Scientist: The target is beta-xylosidase: MADVRLVLDRHQDGPDQRVDGEPADSTRHSLAQRPSSAGGAVEAPYLVYRGGYYYLFVSFDYCCRGTSSTYRVMVGRSTSITGPYTHRNGVRLTSGGGTEVLATHGNIHGPGHAALWADSDAWVMAYHYYTSSGSRLGINLVGWSSGWPALY

The starting nanobody, numbered sequentially along its chain, is: QVQLQESGGGLVQAGDSLRLSCAASGRTDSVLTMGWFRQAPGKEREFVAGILLFNGSTHYADFVKGRFTISRDNVKNTVYLQMNSLKPEDTAVYYCAAGFAIRLGDLPFRANYWGQGTQVTVSS

Colleague: The structures and outcomes we discuss are computed by a model and have not been checked by measurement.

Scientist: The first round gives the nanobody threonine in place of Ser30, aspartate in place of Asn55 and isoleucine in place of Ala101. What happens?

Colleague: Predicted affinity is much lower, so the starting design stays. In that design, Ser30 rests on the target's Tyr49, Asn55 hydrogen-bonds to its Val7 backbone, and Ala101 fits against its Tyr46 and Val48. The variant has no reliable placement. Isoleucine may crowd that spot, though any of the edits could be responsible.

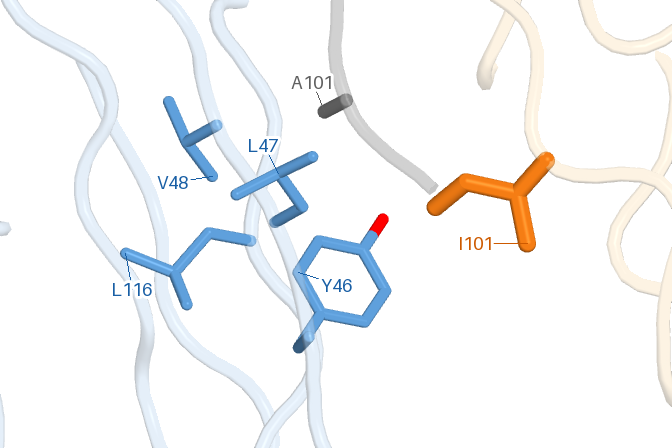
Isoleucine (orange) in place of Ala101 (gray), overlaid on the earlier pose beside target Tyr46 and Val48 (blue). Dashes in these pictures mark polar contacts in a single prediction; the text goes by what most predictions agree on, which may be fewer bonds.

Scientist: What about valine in place of Asn55, proline in place of Phe100 and valine in place of Ile102?

Colleague: These are expected to enhance affinity, and all are kept. In CDR2, Val55 trades the hydrogen bond for contact with the target's nonpolar Leu6, Leu8 and Ile81. In CDR3, Pro100 and Val102 preserve backbone bonds to target Tyr49 and Leu47. The pose shifts, bringing binder Ala101 against target Trp123 and letting binder Asn112 bond to the target's Ala118 backbone. No single edit can take the credit.

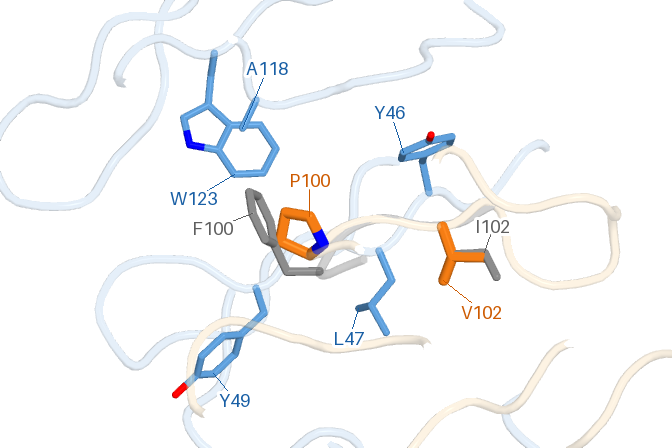
Proline in place of Phe100 and valine in place of Ile102, with target Leu47, Tyr49 and Trp123.

Scientist: Next comes phenylalanine in place of both Pro100 and Ala101.

Colleague: The predicted effect is strongly negative, with no dependable pose. The starting design accommodated Phe100, so I suspect position 101, where a ring may not fit alanine's space against target Val48 and Trp123.

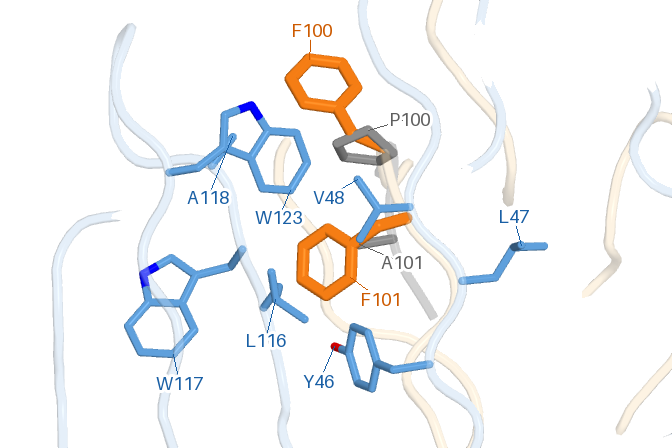
Phenylalanine in place of Pro100 and Ala101, overlaid on the earlier pose near target Val48 and Trp123.

Scientist: And valine in place of both Phe54 and Ser57, in CDR2?

Colleague: That variant is predicted to bind more tightly and becomes the best design so far. Phe54 only grazed target Tyr54, whereas Val54 settles against target Ile81. Val57 brushes the target's Leu6, Val7 and Leu8, although binder Val55 loses its contact with Leu6. Compact nonpolar side chains seem to suit this patch.

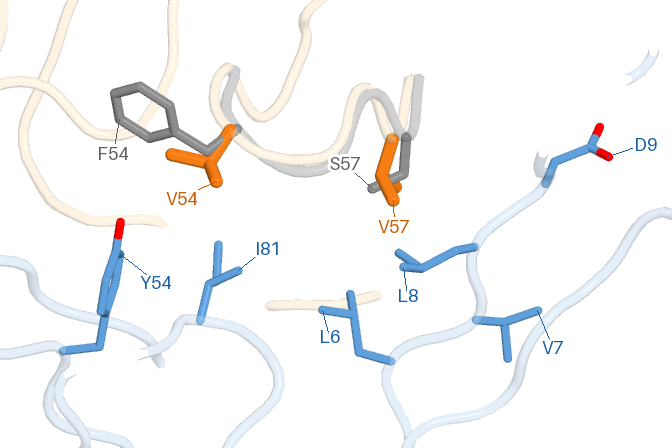
Valine in place of Phe54 and Ser57, with target Leu6, Val7, Leu8 and Ile81.

Scientist: How about alanine in place of Leu104 and tyrosine in place of Arg110?

Colleague: Predicted affinity falls sharply, and the placement becomes uncertain. Leu104 covered target Pro45 and Leu47 and made a backbone bond to Pro45, while Arg110 lay against target Trp117. Alanine would cover less nonpolar surface, and tyrosine lacks a positive charge to offer the tryptophan ring. Either could matter.

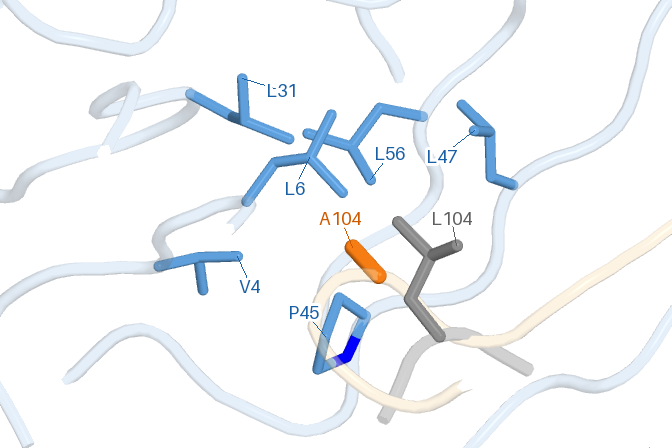
Alanine in place of Leu104, with target Pro45 and Leu47.

Scientist: Suppose we take tryptophan in place of Asp29, and methionine in place of both Val102 and Arg103.

Colleague: That is expected to reduce affinity greatly, and no credible pose emerges. Asp29 hardly reached target Tyr49, but Val102 made the backbone bond to target Leu47. Arg103 lay on the target's Tyr46 and hydrogen-bonded to its His113 and the backbones of its Ala44 and Ala114. Methionine's side chain cannot donate such bonds, though the cause is unresolved.

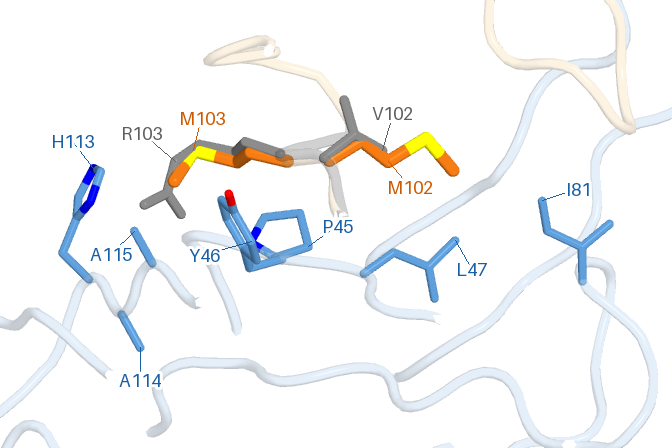
Methionine in place of Val102 and Arg103, with target Tyr46, Leu47, His113 and Ala114.

Scientist: What of leucine in place of Ala101 and tyrosine in place of Arg103?

Colleague: The pair is predicted to bind far more weakly, without a settled position. Tyrosine could disturb Arg103's contacts, but enlarging Ala101 again accompanies a lost pose, which suggests little room beside target Val48.

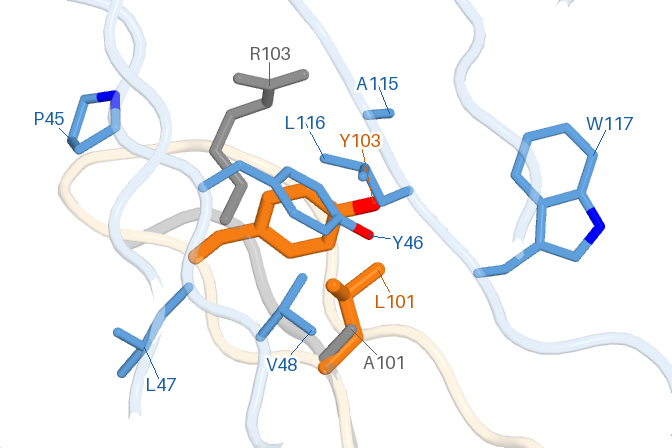
Leucine in place of Ala101 and tyrosine in place of Arg103, overlaid on the earlier pose near target Tyr46 and Val48.

Scientist: Now serine in place of Asp29, and arginine in place of both Gly105 and Pro108?

Colleague: Predicted affinity is higher, so all three carry forward. The contacts don't explain it. Ser29 still only skims target Tyr49, Arg105 has no lasting contact, and Arg108 just reaches target Tyr46. Binder Arg103 even loses its hydrogen bonds, so those appear dispensable.

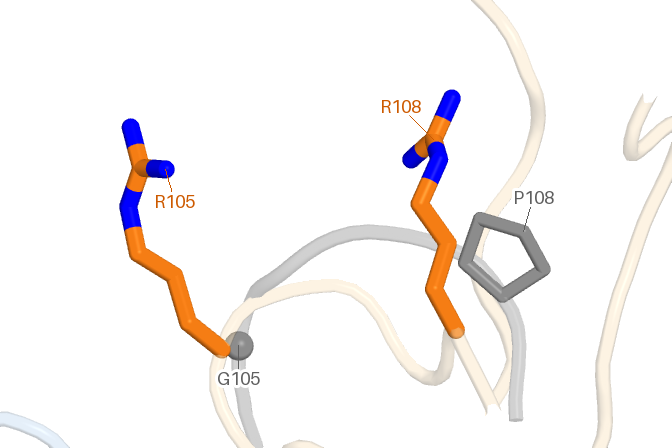
Arginine in place of Gly105 and Pro108, with no target residue near enough to show.

Scientist: What follows from isoleucine in place of Val102 and arginine in place of Leu104?

Colleague: A large drop in predicted affinity, and no trustworthy pose. These positions made backbone bonds to target Leu47 and Pro45. Ile102 managed that in the starting design, so the likelier problem is charged arginine where leucine rested on nonpolar Pro45.

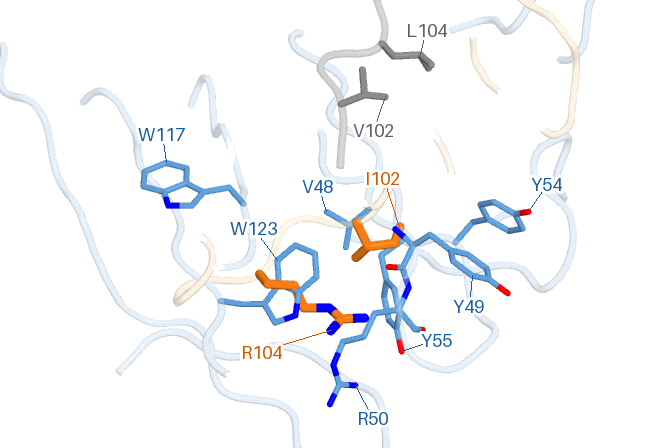
Isoleucine in place of Val102 and arginine in place of Leu104, overlaid on the earlier pose with target Val48, Tyr49 and Trp117.

Scientist: And isoleucine in place of Leu32, with asparagine in place of Leu104?

Colleague: The predicted effect is heavily negative, and the pose is unresolved. Leu32, in CDR1, nestled against target Leu47, Tyr49 and Tyr54, where isoleucine's different branching may fit poorly. Polar asparagine may also be a poor partner for target Pro45.

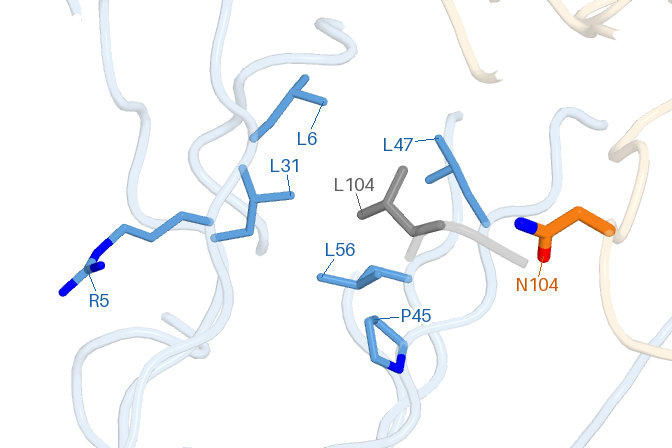
Asparagine in place of Leu104, overlaid on the earlier pose near target Pro45 and Leu47.

Scientist: Then asparagine in place of Leu52, proline in place of Val57 and serine in place of Arg110?

Colleague: Predicted affinity is far lower. Ser110 still touches target Trp117, but positions 52 and 57 lose their light contacts around target Leu6. As the pose shifts, binder Val55 leaves target Leu8 and Ile81, and binder Leu32 leaves target Tyr54. Lost nonpolar packing plausibly explains the decline.

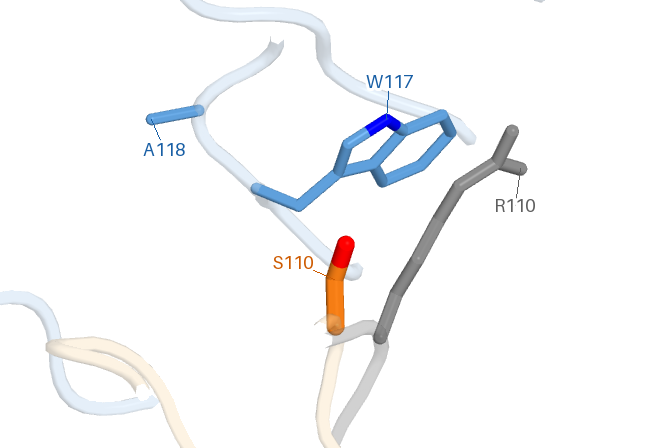
Serine in place of Arg110, with target Trp117 and Ala118.

Scientist: How do alanine in place of Val54 and threonine in place of Pro100 fare?

Colleague: They are expected to reduce affinity substantially. Ala54 no longer brushes target Ile81. Thr100 keeps the backbone bond to target Tyr49 and the contact with target Trp123, but the pose moves and binder Ala101 loses Trp123. Proline's rigidity may help position its neighbor.

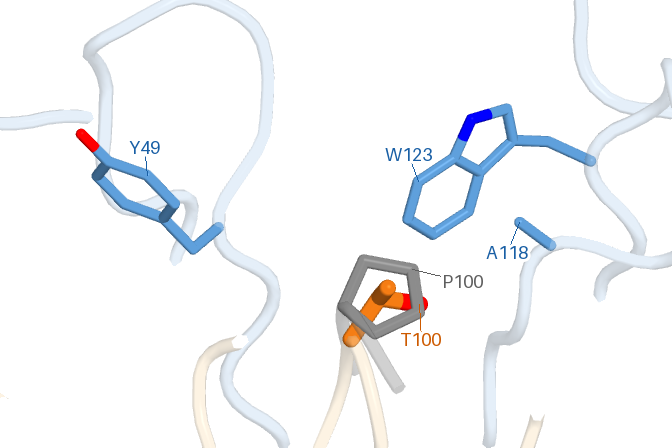
Threonine in place of Pro100, with target Tyr49, Ala118 and Trp123.

Scientist: Consider alanine in place of Gly99, aspartate in place of Arg103 and proline in place of Arg110.

Colleague: The design is predicted to bind much more weakly, with no convincing placement. Gly99 had no stable contact, while the arginines lay against target Tyr46 and Trp117. Those contacts could suffer, and alanine or proline could distort CDR3.

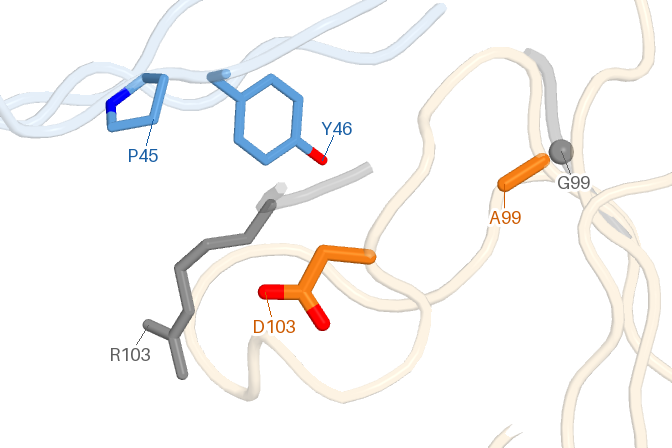
Alanine in place of Gly99 and aspartate in place of Arg103, with target Pro45 and Tyr46.

Scientist: What about proline in place of both Leu32 and Arg108, plus histidine in place of Arg110?

Colleague: Predicted affinity drops steeply, and no pose is well supported. Earlier designs accommodated Pro108, so suspicion falls on disrupting Leu32's fit against target Leu47, Tyr49 and Tyr54, or Arg110's against target Trp117.

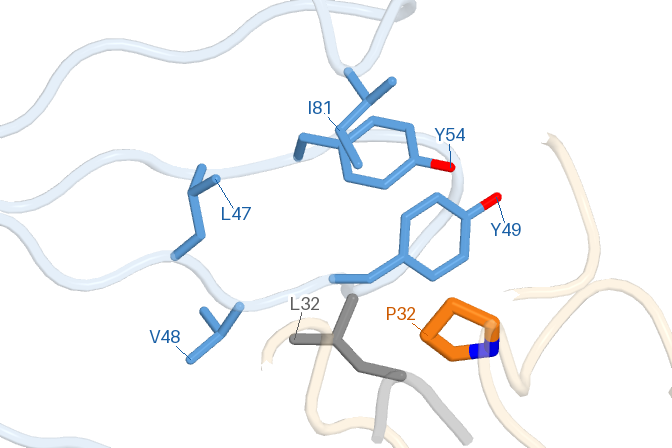
Proline in place of Leu32, with target Leu47, Tyr49 and Tyr54.

Scientist: And tryptophan in place of Pro100, with isoleucine in place of Val102?

Colleague: The predicted effect is negative. Both backbone bonds survive, Trp100 adds contact with target Ala118, and binder Leu104 regains target Leu47. Yet binder Ala101 loses target Trp123, a contact also absent with phenylalanine or threonine at 100. That fit may matter more than added bulk.

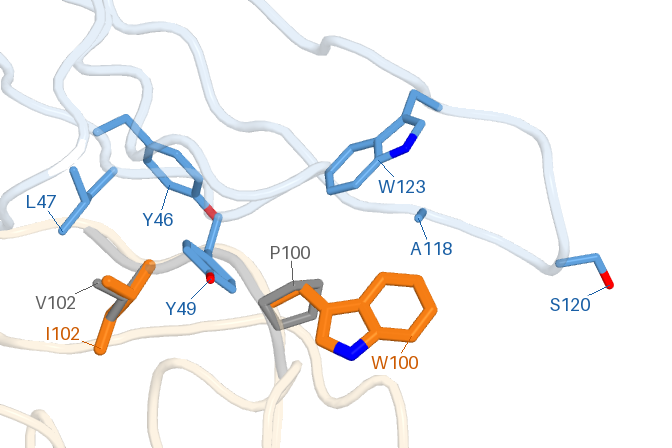
Tryptophan in place of Pro100 and isoleucine in place of Val102, with target Leu47, Tyr49, Ala118 and Trp123.

Scientist: What about aspartate in place of Ser29, serine in place of Val57 and isoleucine in place of Arg103?

Colleague: Predicted affinity is lower. Asp29 still grazes target Tyr49, and Ile103 keeps contact with target Tyr46. Ser57 exchanges light nonpolar contacts for a hydrogen bond to the target's Val7 backbone. The contacts offer no clear explanation.

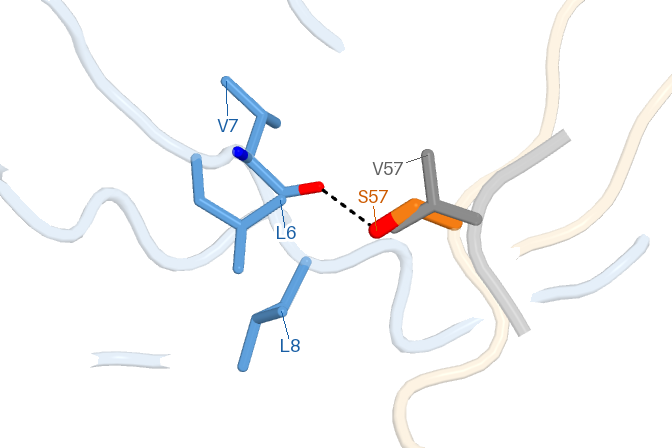
Serine in place of Val57, with target Leu6, Val7 and Leu8.

Scientist: Which design is best overall?

Colleague: The one combining the edits of rounds two, four and eight. It has a confidently modelled interface and is predicted to bind far more tightly than the start: QVQLQESGGGLVQAGDSLRLSCAASGRTSSVLTMGWFRQAPGKEREFVAGILLVVGVTHYADFVKGRFTISRDNVKNTVYLQMNSLKPEDTAVYYCAAGPAVRLRDLRFRANYWGQGTQVTVSS

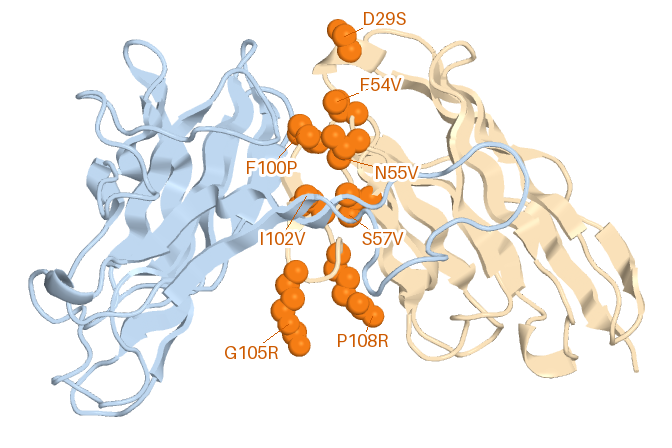
The final complex, with the target pale blue, the binder pale orange and changed side chains as orange spheres.

Scientist: So what does this target want from a binder?

Colleague: The predictions favor a CDR3 running along the target's strand, with backbone bonds from binder positions 100, 102 and 104 to target Tyr49, Leu47 and Pro45. They favor rigid proline at 100, small alanine at 101 against target Val48 and Trp123, valine at 102 and nonpolar leucine at 104. Binder Arg103 and Arg110 lie against target Tyr46 and Trp117, and binder Asn112 bonds to the target's Ala118 backbone.

Beyond CDR3, they favor leucine at 32 against target Leu47, Tyr49 and Tyr54, and valines at 54, 55 and 57, with Val55 on target Leu8 and Ile81. They argue against bulk at 101, small or polar replacements at 104, and stripping nonpolar contact from CDR2. Because every round combines edits, these individual preferences remain inferences.